# Designing a minibinder against a HEPN domain-containing protein

The target is the HEPN domain-containing protein from *Candidatus Bathyarchaeota archaeon*; the sequence shown may be one domain of it.

Target sequence: MAINEKLFKALESATHYLKEVISTLNVDFKDFEYAVWHLAADLEYALLLFSLLLGEHDASSWRPNSVGNMDLSKTIDSIRDLLDRSIKALAVGNKLDAYKFAYMARHHVFIIQEDISKRKKQEVGKK

Starting binder, the first template: MSEEIVEKVREFLEEIIDDSGEEDEEIEEAAETAAEAIRELLESDDEDSQREAVGEILQALRRNASPKRRKKIKKIVSKKVKKELEEQ

Here is the predicted structure of the unmutated complex.
Amino acid sequence: MAINEKLFKALESATHYLKEVISTLNVDFKDFEYAVWHLAADLEYALLLFSLLLGEHDASSWRPNSVGNMDLSKTIDSIRDLLDRSIKALAVGNKLDAYKFAYMARHHVFIIQEDISKRKKQEVGKK
Amino acid sequence: MSEEIVEKVREFLEEIIDDSGEEDEEIEEAAETAAEAIRELLESDDEDSQREAVGEILQALRRNASPKRRKKIKKIVSKKVKKELEEQ
Repeated sequence: MAINEKLFKALESATHYLKEVISTLNVDFKDFEYAVWHLAADLEYALLLFSLLLGEHDASSWRPNSVGNMDLSKTIDSIRDLLDRSIKALAVGNKLDAYKFAYMARHHVFIIQEDISKRKKQEVGKK
Repeated sequence: MSEEIVEKVREFLEEIIDDSGEEDEEIEEAAETAAEAIRELLESDDEDSQREAVGEILQALRRNASPKRRKKIKKIVSKKVKKELEEQ
């Protein structure tokens, strides 16, 4: 299967798990964590495939502007927008933009994963 | 199946990185082990398992490595995977 087809499938799977992230937010922490893990996995896979396809890029300039405030609702909205942009860019053959948007989405998912980690540490730290 | 590959890689990474070693050799060995596993998975025709297994390996690298080591490991993995695919 061509790399483009693998990329589309990975981004579609990421979109599916993002829907699960939204539906489990504030409902079931275990299901939320599971959905976030798979969203991250799909994005990591896509980013590897993009890097194989496009070669080395200095992705540090692609980090979203962080204002230092974590807001899960806004973060999820950003991921949804970036995934949509990535899929649309890939569909029209703009592979570099597709890569950039997927990278930015992955960074936002890192923010959510850090929040999950903090919640788990609070639970363990409780006597 | 891919489960065996992922489990072996995860255990290896946890052993090396848990040692808190700062040696470049340990980082390179971990990256090469991950790259070999990723290459084998990319050659398989089971795309759903391939996607999940590769994603798990890459997340394990991020979870068990400092940001500085993570950047170095990802460079090595990408370079090695690309080289191996070109030799086919």

All structures here are models, and whether a substitution helps or harms binding is a computed judgement, not a laboratory measurement.

## 1. E52Y/Q59V

Both substitutions are in binder helix 3. Glu52 only grazes target His38. Gln59 does more: its side chain hydrogen-bonds to the backbone of target Trp37 and to target Gln113, and it rests against target Trp37, Ala40 and Ala41. The calculation disfavors the pair, and the template stays. The candidate's interface cannot be modelled with confidence, so its new contacts are unknown. One likely factor is that valine cannot replace glutamine's hydrogen bonds, though the two substitutions are not separated.

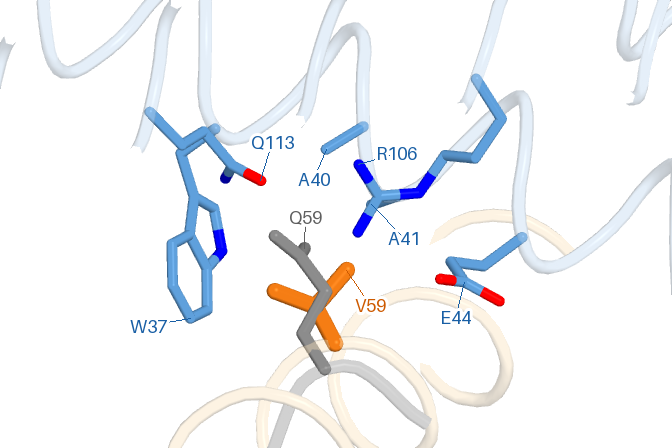
Close-up of Q59V with the old side chain in gray, the new one in orange and target residues, including Trp37, Ala40, Ala41 and Gln113, in blue. Throughout, dashed lines are the polar contacts of just the one model drawn; the text follows the consensus of the predictions, so the two can differ.

## 2. L58V/Q59R/R62L/K82E

Three substitutions fall in helix 3 and one in helix 4. Binder Leu58 lies against target Glu44 and Leu48, and Gln59 has the contacts described above. Arg62 forms a salt bridge with target Glu44 and touches Phe110, although target Arg106 is a like charge nearby. Lys82 rests on target Leu52. The candidate scores far below the template, which is kept. No reliable placement emerges. The loss of Arg62's charge opposite target Glu44 may contribute, but four simultaneous substitutions leave the cause open.

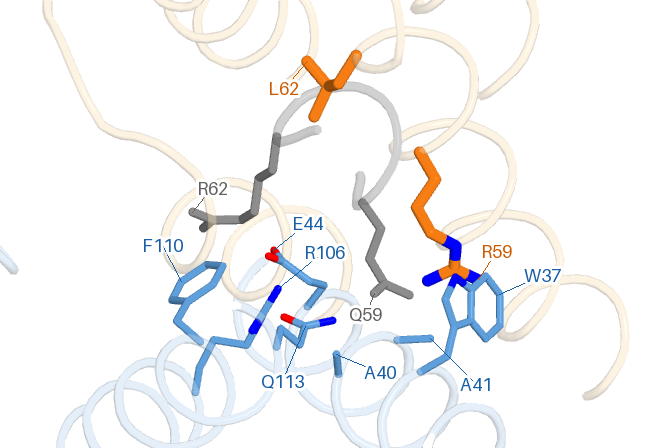
Close-up of Q59R and R62L, with the variant laid onto the earlier design's pose, near target Trp37, Glu44, Arg106, Phe110 and Gln113.

## 3. Q59M/R62Y/K74Y/L85K

Binder Gln59 and Arg62 are replaced again, now by methionine and tyrosine. In helix 4, Lys74 comes only marginally near target Glu44, and Leu85 is similarly marginal to target Leu52. This set is computed to be strongly unfavorable, so the template is unchanged. Its binding mode is uncertain too. Methionine and tyrosine both lack the positive charge that Arg62 offers target Glu44, and methionine lacks Gln59's hydrogen-bonding groups; either loss could matter, but neither is isolated.

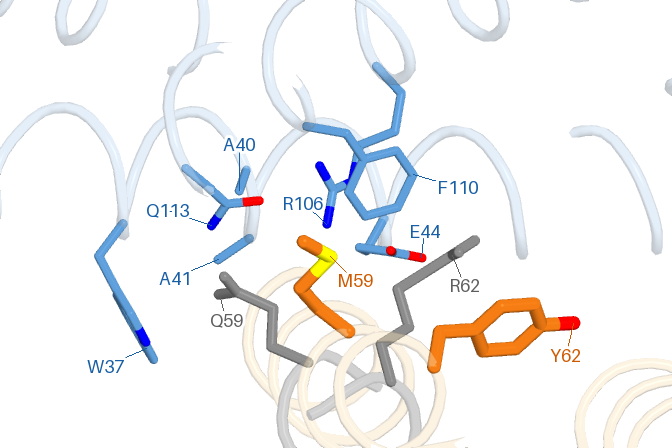
Close-up of Q59M and R62Y, with the variant laid onto the earlier design's pose, near target Trp37, Glu44, Arg106, Phe110 and Gln113.

## 4. E47W/V54S

Glu47 sits near the start of binder helix 3, against target Met1. Val54, further along the same helix, rests on the ring of target Tyr45. With tryptophan and serine in their places, the modelled interface deteriorates, and the candidate is not carried forward. The model gives no dependable contacts for either new residue. Serine is smaller and more polar than valine, so a weaker fit to target Tyr45 is a plausible part of the loss; the effect of the bulky tryptophan cannot be told apart from it.

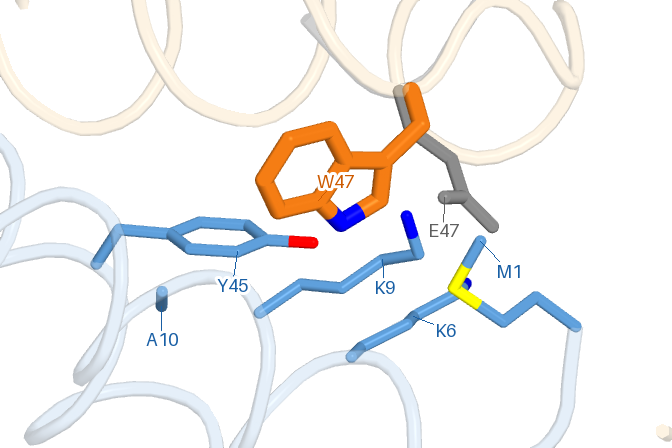
Close-up of E47W near target Met1, Lys6, Lys9, Ala10 and Tyr45.

## 5. R51W/E56Q

Binder Arg51 forms a salt bridge with target Asp42 and lies against target Ala10, Ser13 and Tyr45. Glu56, also in helix 3, rests on target Trp37. Tryptophan and glutamine replace them. The calculation strongly disfavors this candidate, leaving the template in place. Where the new side chains settle is unclear. Both substitutions remove a charge, and tryptophan is also much bulkier in shape than arginine's slender chain, which may crowd the site, but the pair cannot be split.

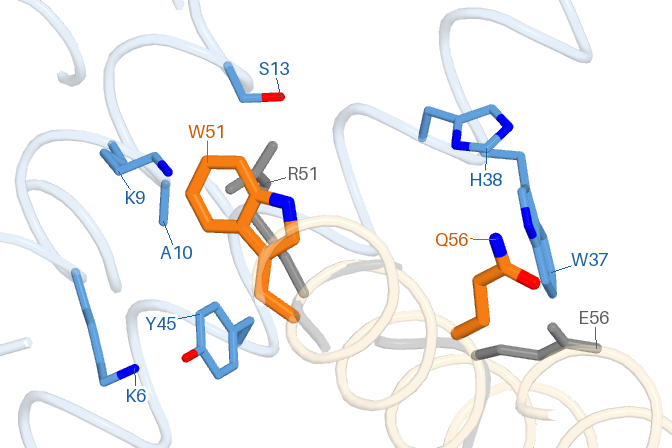
Close-up of R51W and E56Q near target Ala10, Ser13, Trp37, His38 and Tyr45.

## 6. R51H/Q59L

Arg51, the partner of target Asp42, becomes histidine, while Gln59, bound to the Trp37 backbone and Gln113 of the target, becomes leucine. The candidate scores far below the template and is dropped. Again the model does not settle on a trustworthy interface. Leucine, like the valine and methionine tried earlier at binder position 59, cannot form hydrogen bonds through its side chain, which may be part of the problem. Histidine's share is unknown.

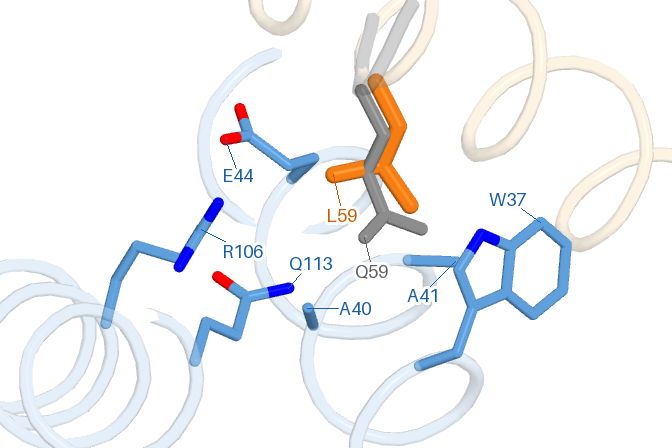
Close-up of Q59L near target Trp37, Ala40, Ala41, Arg106 and Gln113.

## 7. E47L/G55W

Binder Glu47, against target Met1, becomes leucine. Gly55, in the middle of helix 3 and just within reach of target Ala41, becomes tryptophan. Together they are computed to be highly unfavorable, and the template remains. No contact of the new residues can be trusted. Glycine has no side chain, so a large indole at binder position 55 probably has little room this close to the target, although E47L may also contribute.

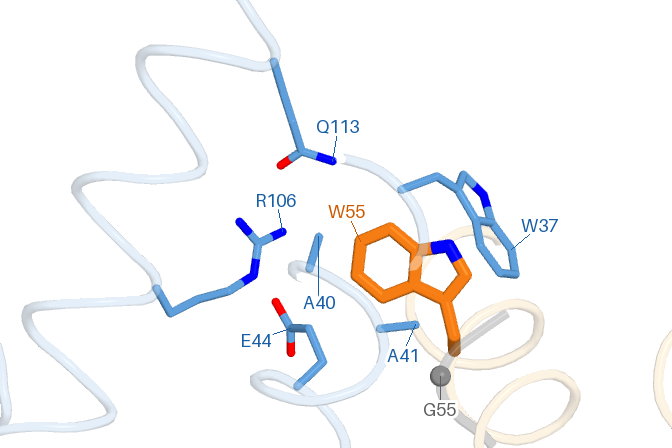
Close-up of G55W near target Trp37, Ala40, Ala41 and Glu44.

## 8. L58F

This single substitution replaces binder Leu58, which lies against target Glu44 and Leu48, with phenylalanine. The candidate scores level with the template, which therefore stays. Here the model is clear: Phe58 touches the same two target residues, and binder Leu42 gains contact with target Tyr45. The likely reason for the even result is that one hydrophobic side chain stands in for another.

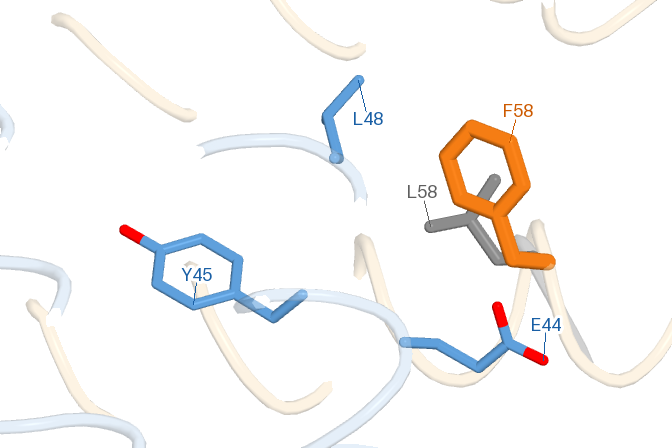
Close-up of L58F near target Glu44, Tyr45 and Leu48.

## 9. Q50E/S78V

Binder Gln50, in helix 3, hydrogen-bonds to target Lys6 and Tyr45 and rests against the latter. Ser78, in helix 4, hydrogen-bonds to target Ser51. With glutamate and valine, the modelled interface improves, and this candidate becomes the template. Glu50 forms a salt bridge with target Lys6 while keeping its hydrogen bond to Tyr45. Val78 gives up the hydrogen bond but still lies against target Ser51. Opposite charges at Glu50 and Lys6 are a plausible source of the gain, though the two substitutions are not tested apart.

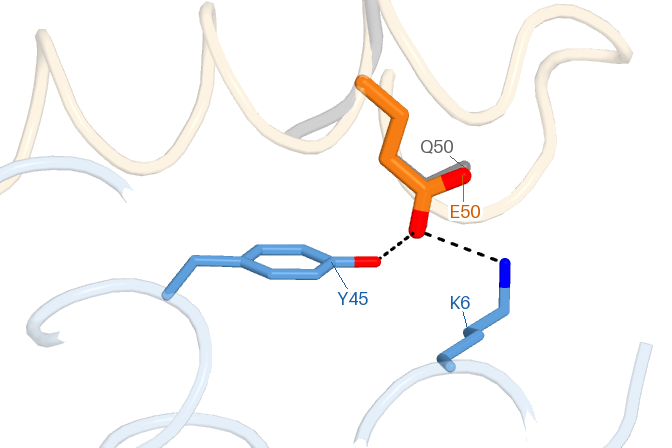
Close-up of Q50E near target Lys6 and Tyr45.

## 10. K74F

Binder Lys74, in helix 4, makes only slight contact with target Glu44. Phenylalanine replaces it, alone. The calculation favors the candidate, and it becomes the new template. Phe74 now covers target Leu47 and Leu48, and a hydrophobic ring meeting two leucines is the likely reason. Other contacts shift as well: binder Arg51 gains a hydrogen bond to target Ser13, and Arg63 reaches target Trp37, while Gln59 loses touch with target Ala41.

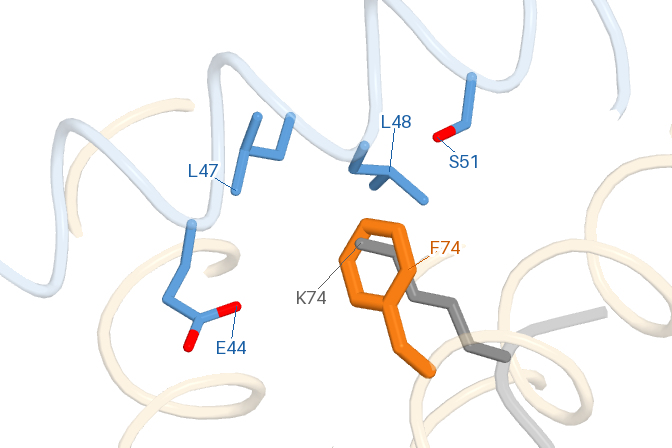
Close-up of K74F near target Glu44, Leu47, Leu48 and Ser51.

## 11. I17V

Ile17 lies in a binder loop and has no lasting contact with the target. Valine trims it slightly. The substitution is computed to be neutral, so the template is retained. Val17 does not meet the target either, and a small change between similar hydrophobic residues away from the interface would be expected to matter little.

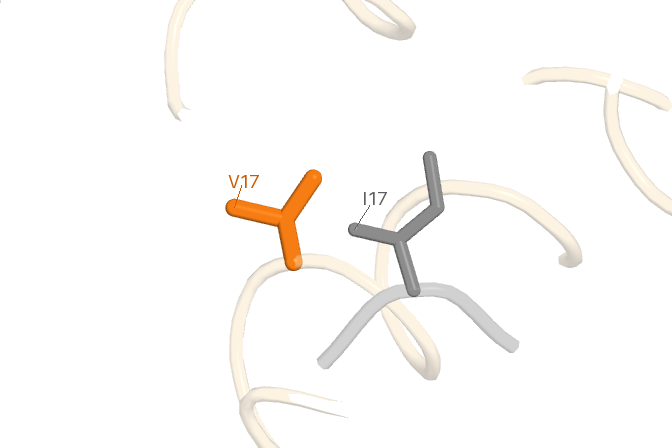
Close-up of I17V, with the old binder laid onto the new pose and no target residue close enough to be drawn.

## 12. V78I

Val78, which entered the template alongside Glu50, lies against target Ser51. Isoleucine is one carbon larger. This candidate scores below the template and is set aside. Yet Ile78 reaches more of the target, touching Leu48 and Leu52 as well as Ser51. Its added contacts therefore do not explain the result. Elsewhere, binder Arg63 leaves target Trp37 and Arg70 leaves target Phe110, which may offset the gain.

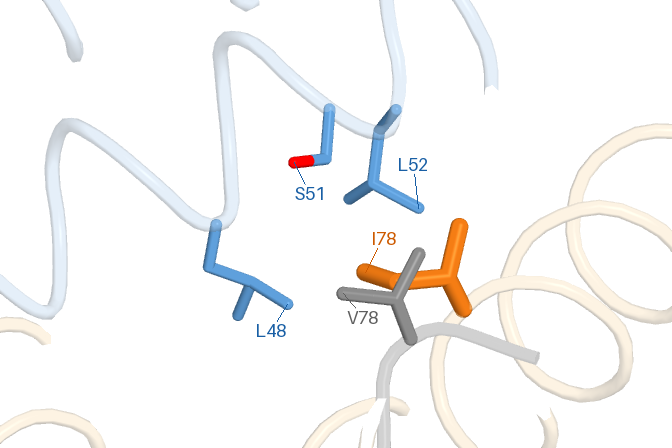
Close-up of V78I near target Leu48, Ser51 and Leu52.

## 13. Q59S/R70F

Binder Gln59 still hydrogen-bonds to the target's Trp37 backbone and Gln113. Arg70, in helix 4, forms a salt bridge with target Glu114 and lies against target Phe110. Serine and phenylalanine take their places. The calculation finds no real difference, and the template stays. Ser59 and Phe70 both make only light contact with the target, so the direct contacts suggest a loss that the score does not show. Small gains elsewhere, such as binder Arg62 resting on target Glu44, may compensate.

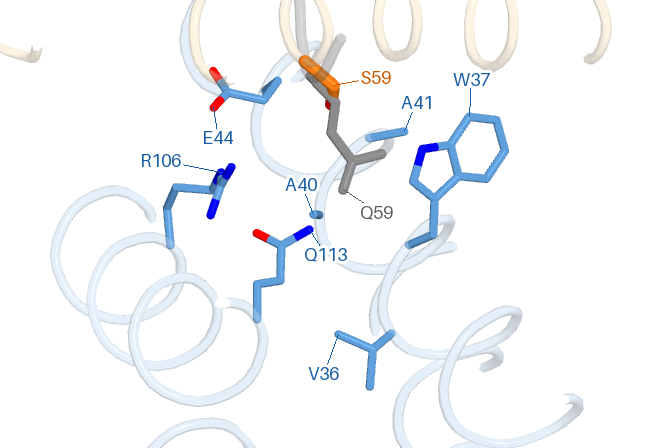
Close-up of Q59S near target Trp37, Ala40, Ala41, Glu44, Arg106 and Gln113.

## 14. V54L/Q59F

Val54, against target Tyr45, becomes leucine, and Gln59, with its hydrogen bonds to target Trp37 and Gln113, becomes phenylalanine. Both are in binder helix 3. The modelled interface deteriorates sharply, and the template is unchanged. The new side chains have no reliable placement. Both are larger than what they replace, so crowding is a reasonable suspicion, but this pair alone cannot say which one matters.

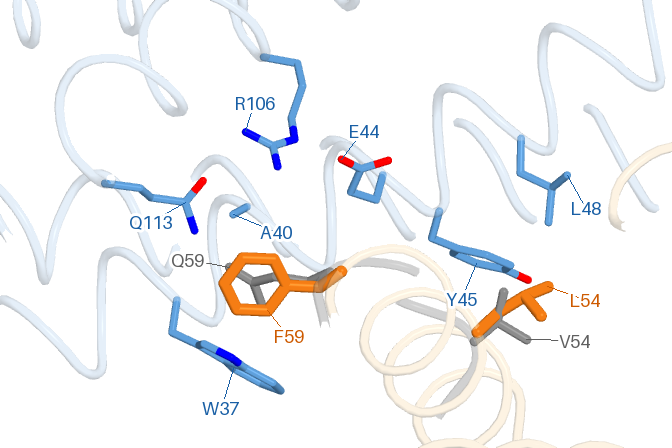
Close-up of Q59F and V54L near target Trp37, Glu44, Tyr45, Leu48 and Gln113.

## 15. Q59E/R62P

Binder Gln59 becomes glutamate. Arg62, salt-bridged to target Glu44 and resting on target Phe110, becomes proline. The pair is strongly disfavored by the calculation, so the template holds. Its contacts cannot be modelled reliably. Proline tends to disrupt a helix and also removes the charge facing target Glu44, making it a likely contributor; whether glutamate at position 59 helps or harms stays hidden.

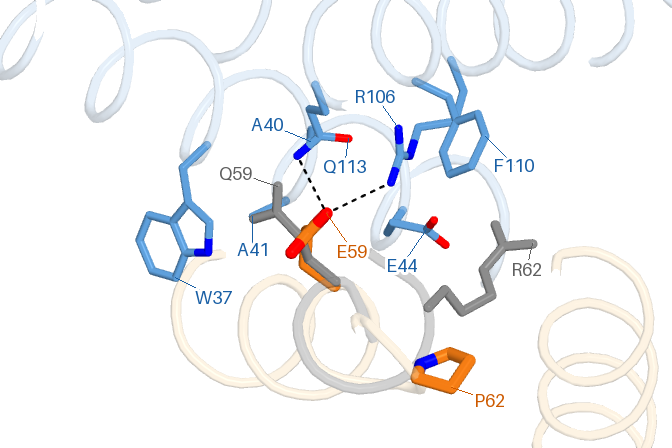
Close-up of Q59E and R62P near target Trp37, Glu44, Arg106, Phe110 and Gln113.

## 16. R51I/R70Y

Binder Arg51 pairs with target Asp42, hydrogen-bonds to target Ser13 and touches Ala10 and Tyr45. Arg70 pairs with target Glu114 and lies against Phe110. Isoleucine and tyrosine replace these two charges. The candidate is on a par with the template, which is kept. Ile51 rests on target Lys9 and Tyr45, and Tyr70 hydrogen-bonds to target Glu44. These replacement contacts may balance the lost salt bridges, although the separate effects remain unknown.

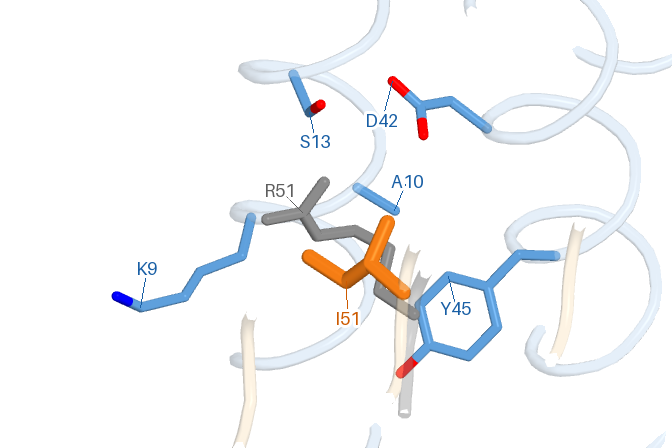
Close-up of R51I near target Lys9, Ala10, Ser13, Asp42 and Tyr45.

## 17. Q59D/K75R

Binder Gln59, bound to the target's Trp37 backbone and Gln113, becomes aspartate. Lys75, in helix 4 and only just near target Glu56, becomes arginine. This candidate scores above the template and replaces it. Asp59 keeps a hydrogen bond to target Gln113 and gains a salt bridge with target Arg106, at the cost of its contacts with Trp37. Arg75 is as marginal as the lysine was. The new opposite-charge pair is the likelier reason, though K75R is not excluded.

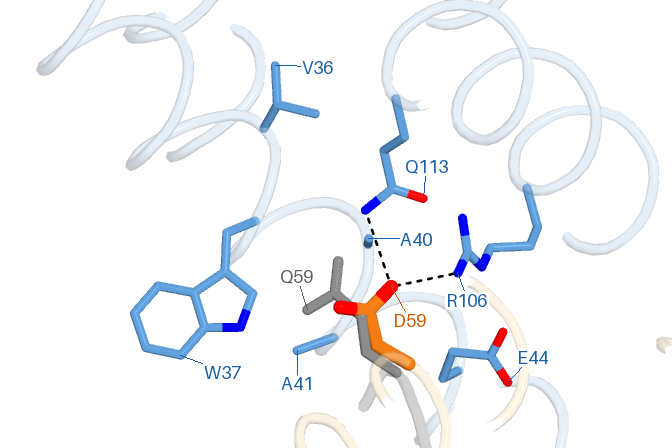
Close-up of Q59D near target Trp37, Ala40, Glu44, Arg106 and Gln113.

## 18. V54L

Val54, against target Tyr45, becomes leucine, this time with no other substitution. The candidate is computed to be far less favorable than the template, which stays. Its interface is not confidently modelled. Because V54L stands alone, the predicted loss belongs to it. Leucine is just one carbon larger, which suggests that space beside target Tyr45 is tight.

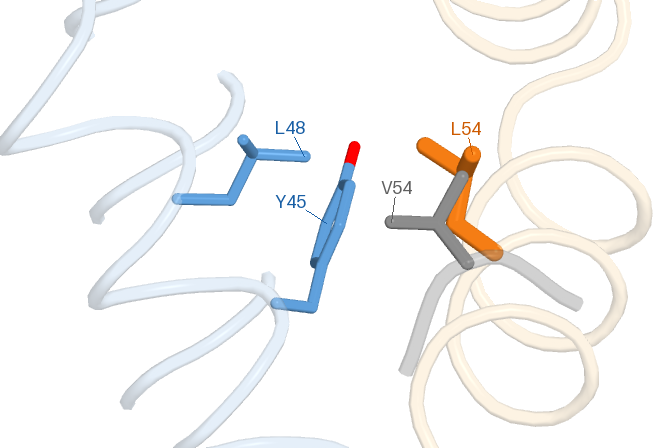
Close-up of V54L near target Tyr45 and Leu48.

## 19. E15S/D24E/R39I/A65L

None of these four binder residues has a steady contact with the target: Glu15 is in helix 1, Asp24 and Arg39 are in helix 2, and Ala65 is in a loop. The calculation favors the set, and it becomes the template. The new residues do not meet the target either, and the only contact change is a loss, between binder Arg63 and target Gln113. The contacts thus do not explain the gain, nor can it be assigned to any one substitution.

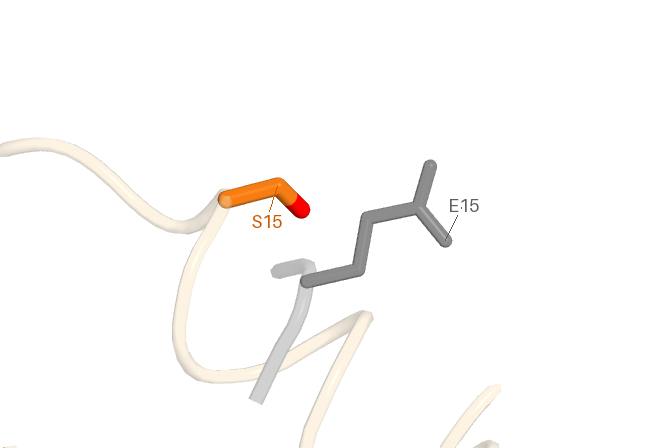
Close-up of E15S, with the old binder laid onto the new pose and no target residue close enough to be drawn.

## The final design

The last candidate is the overall best, predicted to be far better than the starting binder. It carries Q50E/S78V, K74F, Q59D/K75R and E15S/D24E/R39I/A65L.

Final binder sequence: MSEEIVEKVREFLESIIDDSGEEEEEIEEAAETAAEAIIELLESDDEDSEREAVGEILDALRRNLSPKRRKKIFRIVVKKVKKELEEQ

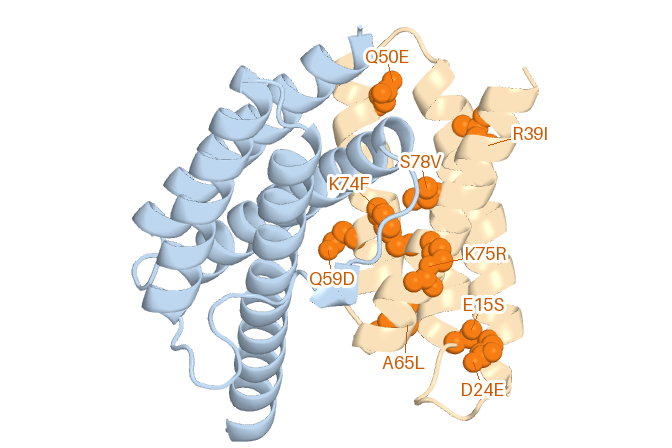
The whole final complex, with the target in pale blue, the binder in pale orange and the side chains that differ from the start as orange spheres.

## What this target wants from a binder

The predictions favor a binder whose helix 3 supplies matched charges and whose helix 4 covers a hydrophobic patch. On helix 3, acidic residues suit positions 50 and 59, where they face target Lys6 and Arg106, though each arrived with a partner substitution. Hydrophobic residues at position 59 fail in every combination tried. Arg62 is best kept opposite target Glu44: all its replacements coincide with large predicted losses, but never alone.

Position 54 gives the firmest warning: keep valine against target Tyr45, since leucine alone is strongly disfavored. Position 58 accepts leucine or phenylalanine. Bulk at position 55 and hydrophobic replacements of Glu47 look risky, with the doubt that paired substitutions bring. Arg51 pairs well with target Asp42, but isoleucine is tolerated alongside R70Y, so that salt bridge may not be essential. Likewise, Arg70 can give way to an aromatic residue without a predicted penalty in the pairs tried.

On helix 4, phenylalanine at position 74 is favored on its own against target Leu47 and Leu48. Valine suits position 78, and isoleucine there is worse despite touching more of the target. More contact is therefore not a reliable guide by itself, and substitutions far from the interface can also shift the prediction.